The nanobody covers a patch of helix and loop on a MafI family immunity protein from Leeuwenhoekiella, where aromatic and aliphatic side chains lie among acidic ones.

Target sequence, possibly one domain of the protein: MFADSLKTKIKELTKEILTDDWKANYSNKNTKSLGIQDAELIISDFLEHREYTCAFEHLEYVISETETQLTGEQAQKMEKLGLSLKMK

Starting nanobody: QVQLQESGGGTVQPGGSLKLSCSAAPEISSSIKTMGWFRQAPGQEREFVAGIFIRGTGTYYADSVKGRFTISRDNAMNAVYLQMNSVKAEDTAVYYCAAGLRFRPFQLPEAYDYWGQGTQVTVSS

Here is the predicted structure of the unmutated complex.
Amino acid sequence: MFADSLKTKIKELTKEILTDDWKANYSNKNTKSLGIQDAELIISDFLEHREYTCAFEHLEYVISETETQLTGEQAQKMEKLGLSLKMK
Amino acid sequence: QVQLQESGGGTVQPGGSLKLSCSAAPEISSSIKTMGWFRQAPGQEREFVAGIFIRGTGTYYADSVKGRFTISRDNAMNAVYLQMNSVKAEDTAVYYCAAGLRFRPFQLPEAYDYWGQGTQVTVSS
Repeated sequence: MFADSLKTKIKELTKEILTDDWKANYSNKNTKSLGIQDAELIISDFLEHREYTCAFEHLEYVISETETQLTGEQAQKMEKLGLSLKMK
Repeated sequence: QVQLQESGGGTVQPGGSLKLSCSAAPEISSSIKTMGWFRQAPGQEREFVAGIFIRGTGTYYADSVKGRFTISRDNAMNAVYLQMNSVKAEDTAVYYCAAGLRFRPFQLPEAYDYWGQGTQVTVSS
């Protein structure tokens, strides 16, 4: 998977998971954990600096810390991205 | 062997400035995700001061230091700094540098895998 493809896939999956509803429900309730309320900005910053592994790992951290439920399709996309980043 | 090394501590007058530095050993620097500063005054628990994503631009501060302290990093991403301005007597403490290898909550001491030995900052007139 080329770097531009990784950037786009991580960006799109982040927006698909970290919706406005997610921001209202999970980010506000988890105020003790820094890097959750501004997760989309943090991930975007990593992507703009070509830190694709950090961007993906931060998304994983946010999902785990907030116990965010993923659809089967989303979970599959996360798994495929993780494999692609390890093969680099 | 020392994985994190602090420097720059000392005595400073109230209202003055001081800059702390922390460098990471080469064997861990490429794996660091987060770095932070904590402080501990006698008889107190270790308290979060500031944190940074070493490979990004995200910075975070305890309310007690916002607007007075600035955390930054060097271009090689193997050192962080704490610029302490407008210091107050309550800033007197041993300051500890910490580094985490995984993304975890910044404010929790248990989120960090490596700790420096600490450097004393004393604010006195």

The target's helices present I42, F46, C54, H58 and Y61, along with acidic D45 and E57, while its loops supply K32, S33, L34, D38 and E51. Both chains are numbered sequentially, without an antibody scheme. All structures and outcomes here are computed rather than measured. Each mutant changes the binder and is compared with the baseline, the best design so far.

## Mutant 1: G56→Q and F103→L

The form with G56→Q in CDR2 and F103→L in CDR3 is predicted to grip the target far less tightly. In the baseline, G56 grazes the target's D45 and F46, while F103 lies against F46, C54, E57, H58 and Y61. The mutant has no reliable pose, and either change could be responsible.

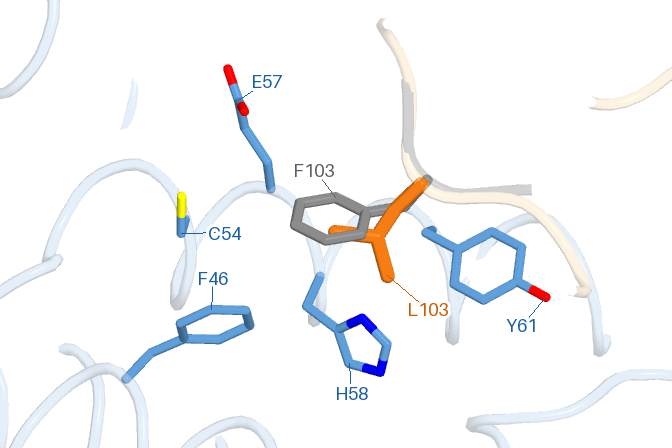
F103→L laid onto the baseline pose near target F46, H58 and Y61, with the old side chain gray, the new one orange and target residues blue. Each close-up shows one of several predicted models, with close polar atoms joined by dashes; some don't hold up in repeat predictions, and the text doesn't count them.

## Mutant 2: F53→Y and Q107→E

With F53→Y and Q107→E, the binder appears in the model to bind more tightly. In CDR2, Y53 keeps the old ring's contacts with the target's I42, F46 and H58. In CDR3, position 107 trades a hydrogen bond to the backbone of target K32 for packing against L34. This comparison cannot divide the credit, and both changes enter the baseline.

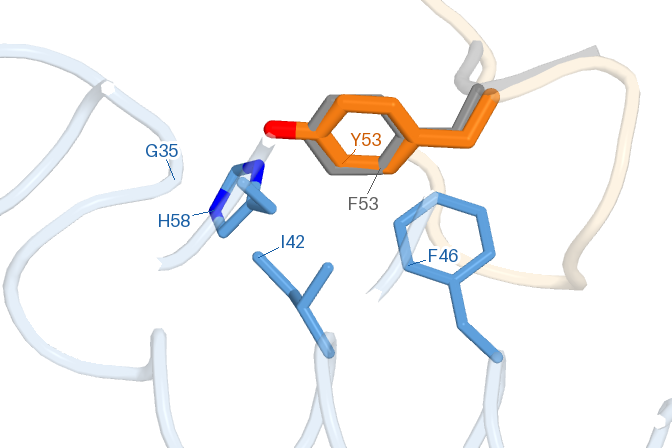
F53→Y beside target G35, I42, F46 and H58.

## Mutant 3: F106→L

The predicted effect of F106→L is to boost binding. Both side chains rest on the target's L34, so the contacts alone do not explain the gain. A smaller, branched group may simply fit better against that loop leucine. L106 is carried forward.

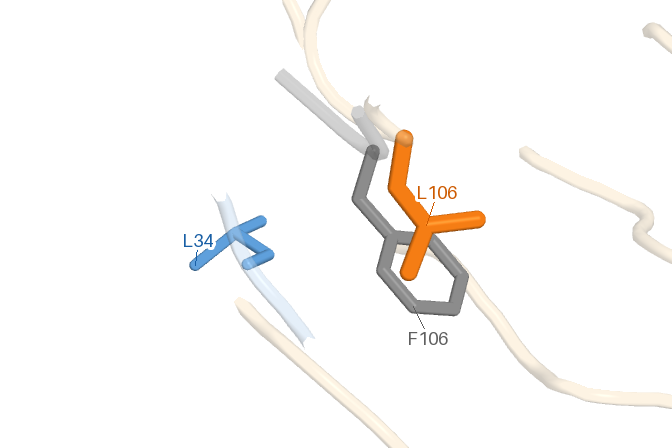
F106→L beside target L34.

## Mutant 4: T57→Y

Against the baseline, T57→Y likely loses on predicted binding, and by a wide margin. The binder's T57 hydrogen-bonds to the target's D45 through both backbone and side chain. Tyrosine keeps the backbone bond and the packing but loses the side-chain bond, probably because its hydroxyl sits too far out.

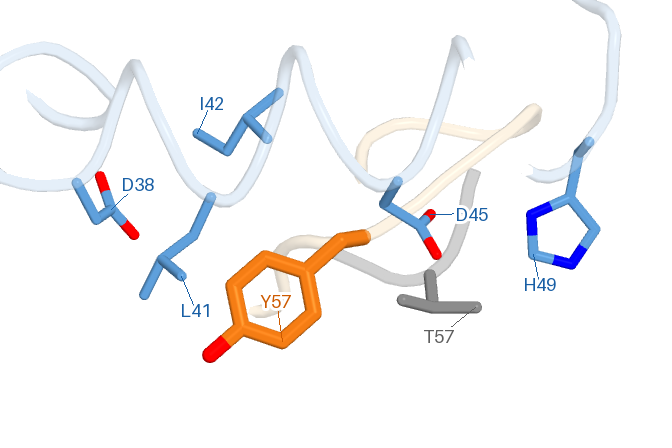
T57→Y among target L41, I42, D45 and H49.

## Mutant 5: R104→F

The R104→F form is predicted to grip the target much less tightly. R104, in CDR3, only brushes the target's Y61, so direct contacts do not explain why the mutant lacks a dependable pose. Arginine may support the loop's shape or complement the acidic surface.

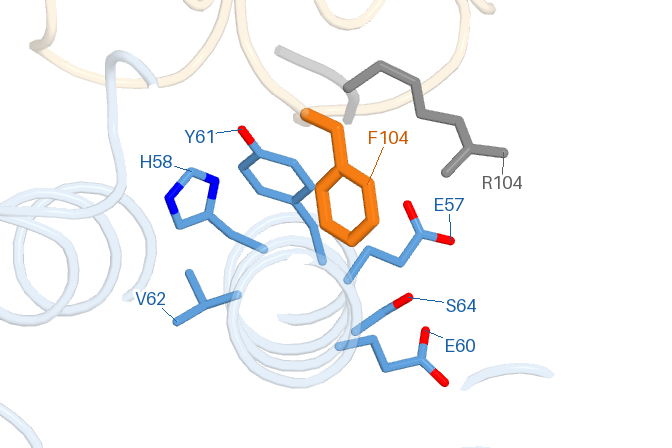
R104→F laid onto the baseline pose near target E57, E60 and Y61.

## Mutant 6: Y60→E and F103→V

With Y60→E and F103→V, the modelled binder appears to bind far less tightly. Y60, in CDR2, packs against the target's L34 and D38 and hydrogen-bonds to D38. Glutamate would bring like charges together there, while valine would cover less of the surface under F103. No convincing pose emerges, and the two effects cannot be separated.

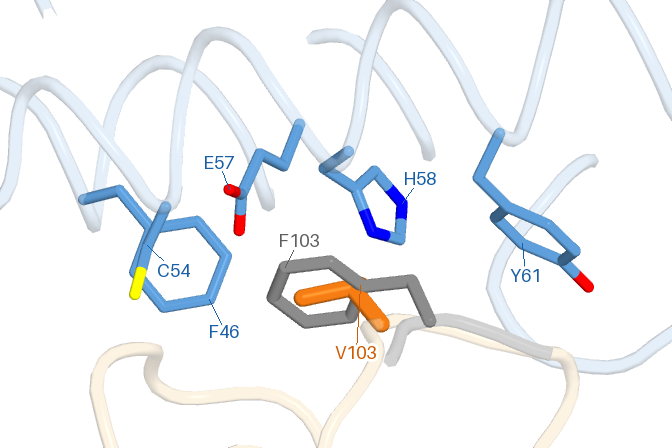
F103→V laid onto the baseline pose near target F46, C54, H58 and Y61.

## Mutant 7: E107→Q

Reverting with E107→Q sharply reduces predicted binding. Glutamine regains the hydrogen bond to the backbone of target K32 and still touches L34, so the contacts do not account for the loss. Glutamate's charge may be what matters, perhaps through attraction to that nearby lysine.

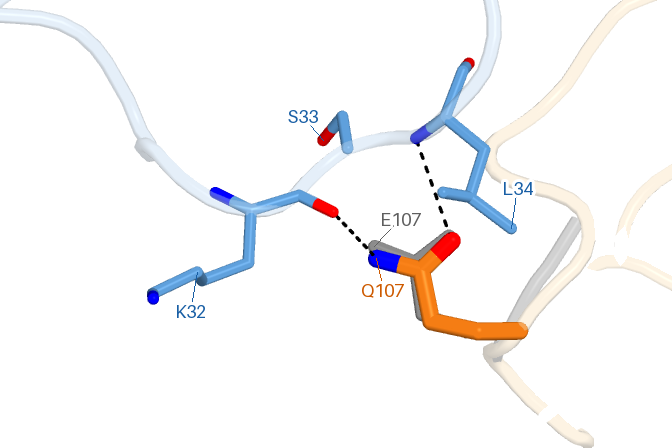
E107→Q beside target K32, S33 and L34.

## Mutant 8: Y60→W

Y60→W likely loses heavily to the baseline on predicted binding. Tryptophan is larger and lacks the hydroxyl with which tyrosine can bond to the target's D38. The model cannot place this mutant with confidence, suggesting that an aromatic ring alone is not enough beside L34 and D38.

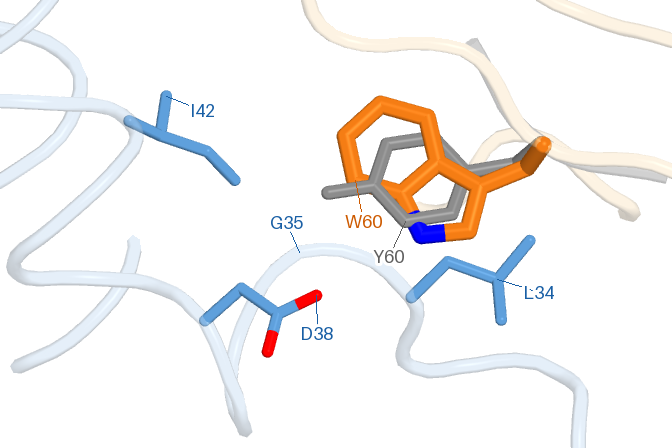
Y60→W near target L34, G35, D38 and I42.

## Mutant 9: F103→Y and L106→I

The form carrying F103→Y and L106→I is expected to grip far less tightly. One change adds a hydroxyl to the ring that meets the target's helices, and the other shifts the branch point of the side chain on target L34. The pose becomes uncertain, and neither change can be singled out.

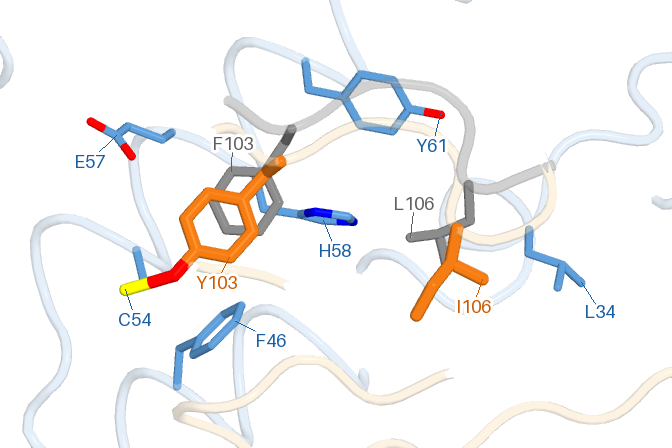
F103→Y and L106→I with target L34, F46, H58 and Y61.

## Mutant 10: G56→L and P105→D

With G56→L and P105→D, the binder appears in the model to bind much less tightly, and has no settled pose. Leucine adds bulk where glycine skims the target's D45 and F46. Aspartate replaces a rigid CDR3 proline that rests on target Y61 and E65, risking repulsion from the latter. Either could do the damage.

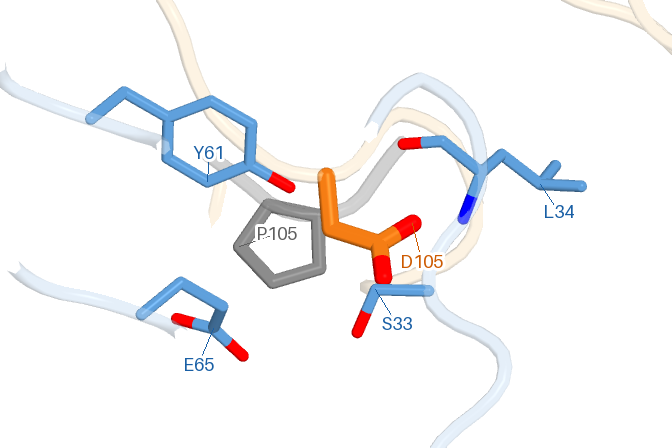
P105→D laid onto the baseline pose near target Y61 and E65.

## Mutant 11: R55→Y

R55→Y greatly reduces predicted binding. This CDR2 arginine lies along the target's E51 and C54 and forms a salt bridge with E51. Neutral tyrosine cannot supply that charge pairing, which plausibly explains the absence of a reliable pose.

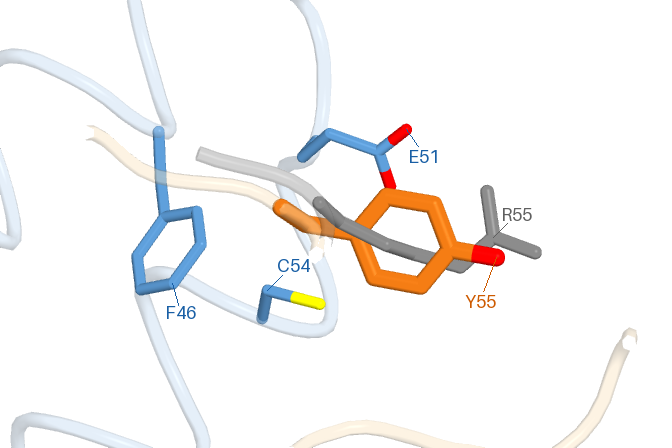
R55→Y laid onto the baseline pose near target F46, E51 and C54.

## Mutant 12: F103→G and E107→N

Against the baseline, F103→G with E107→N likely loses on predicted binding by a large margin. Glycine removes the whole ring from the target's helices, and asparagine shortens and neutralizes the side chain beside target L34. The model finds no trustworthy pose, and both changes may contribute.

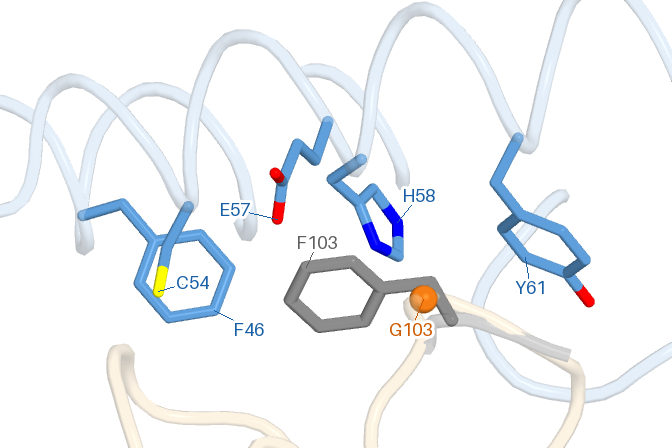
F103→G near target F46, C54, E57, H58 and Y61.

## Mutant 13: Y53→F

The Y53→F form is predicted to grip far less tightly. Both rings touch the target's G35, I42, F46 and H58, so the contacts offer no explanation. Only the hydroxyl differs, which implies that it matters in this baseline even without an identified hydrogen bond.

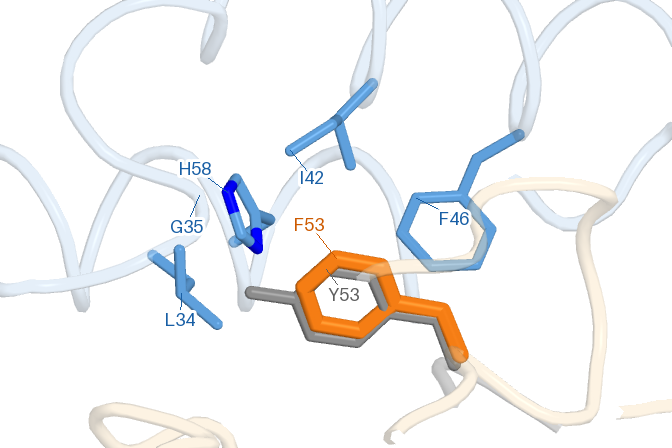
Y53→F among target G35, I42, F46 and H58.

## Mutant 14: F103→L

With F103→L alone, the modelled binder appears to bind far less tightly. The baseline's packing across target F46, C54, E57, H58 and Y61 gives way to an uncertain pose. Leucine is still hydrophobic, so this site probably needs the breadth and flatness of a ring.

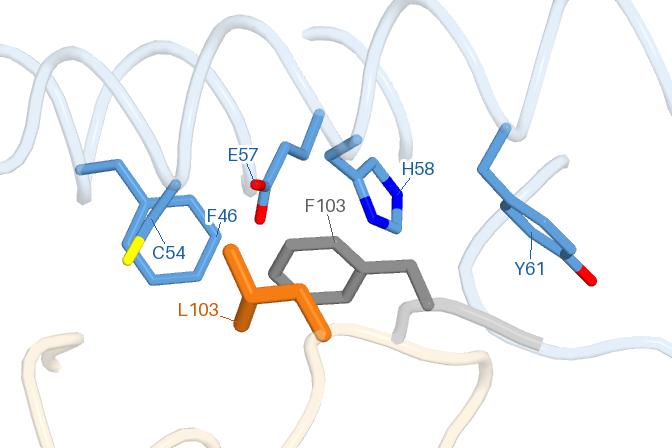
F103→L near target F46, C54, E57, H58 and Y61.

## Mutant 15: G58→I

G58→I boosts predicted binding. This CDR2 glycine makes no steady contact, whereas isoleucine reaches the target's L41, I42 and D45. The gain probably comes from covering nonpolar helix surface that glycine leaves unused. I58 joins the baseline.

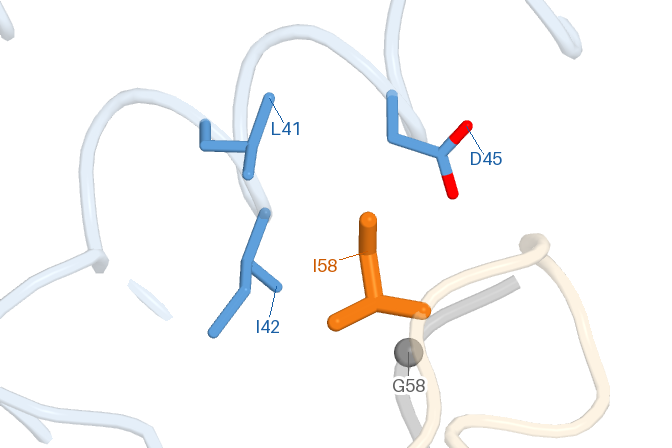
G58→I beside target L41, I42 and D45.

## Mutant 16: F103→Y

On its own, F103→Y likely falls far behind the baseline on predicted binding. Tyrosine still meets the target's F46, C54, E57 and Y61 but loses H58, and the binder's L106 loses contact with target L34. The added hydroxyl may displace the ring and shift CDR3 with it.

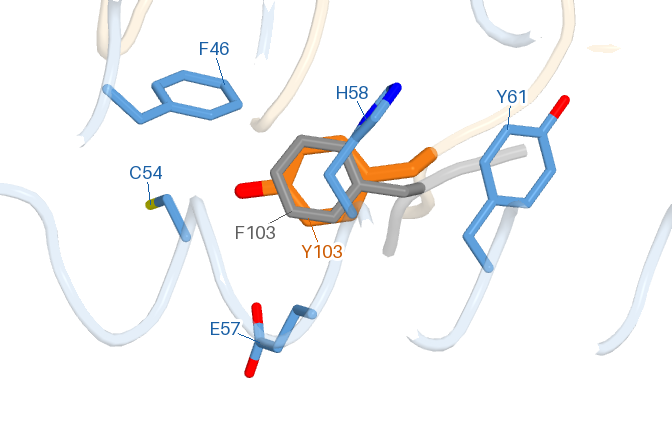
F103→Y among target F46, C54, E57, H58 and Y61.

## Mutant 17: G56→Y

The G56→Y form is predicted to grip much less tightly, with no dependable pose. Glycine lies just against the target's D45 and F46. As with glutamine and leucine, tried only alongside other changes, a side chain here may crowd the helix or disturb a turn in CDR2.

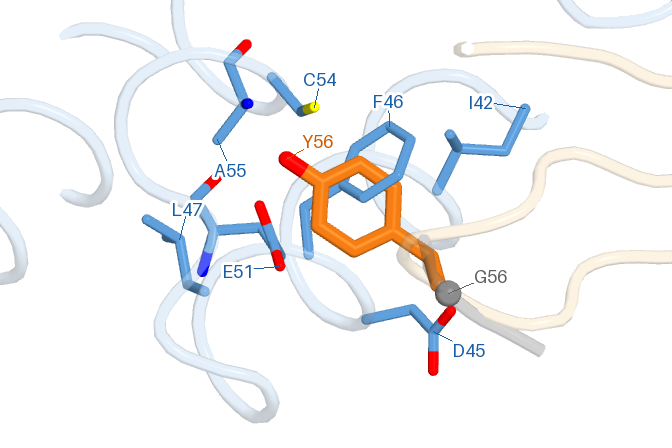
G56→Y laid onto the baseline pose near target I42, D45 and F46.

## What the target asks of a binder

The best design combines F53→Y, G58→I, F106→L and Q107→E. It is predicted to bind far better than the starting nanobody, and its interface is modelled with confidence.

Final sequence: QVQLQESGGGTVQPGGSLKLSCSAAPEISSSIKTMGWFRQAPGQEREFVAGIYIRGTITYYADSVKGRFTISRDNAMNAVYLQMNSVKAEDTAVYYCAAGLRFRPLELPEAYDYWGQGTQVTVSS

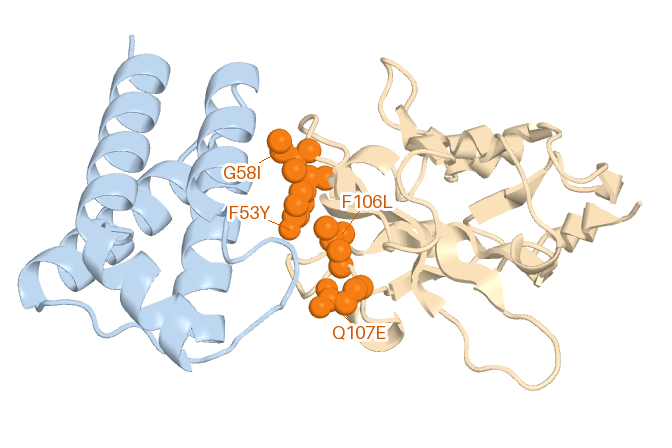
The final complex, with the target pale blue, the binder pale orange and side chains that differ from the start as orange spheres.

On the target's helices, the predictions favor phenylalanine at binder position 103, tyrosine at 53 and isoleucine at 58, together covering the surface from L41 and I42 across F46 to H58 and Y61. Around target L34, they favor leucine at binder position 106 and glutamate at 107, which in the final model also hydrogen-bonds to the L34 backbone.

The target's acidic residues are best met by matched partners from the binder: R55 for E51, T57 for D45 and Y60 for D38. The binder's K33 pairs with target E57, its framework F48 touches L34, and its P105 rests on S33 and Y61, though none of these three is tested alone.

The predictions argue against shrinking or hydroxylating the binder's F103, adding bulk at G56, putting aromatic rings in place of R55, T57 or R104, enlarging Y60, and removing the hydroxyl of Y53 or the charge of E107.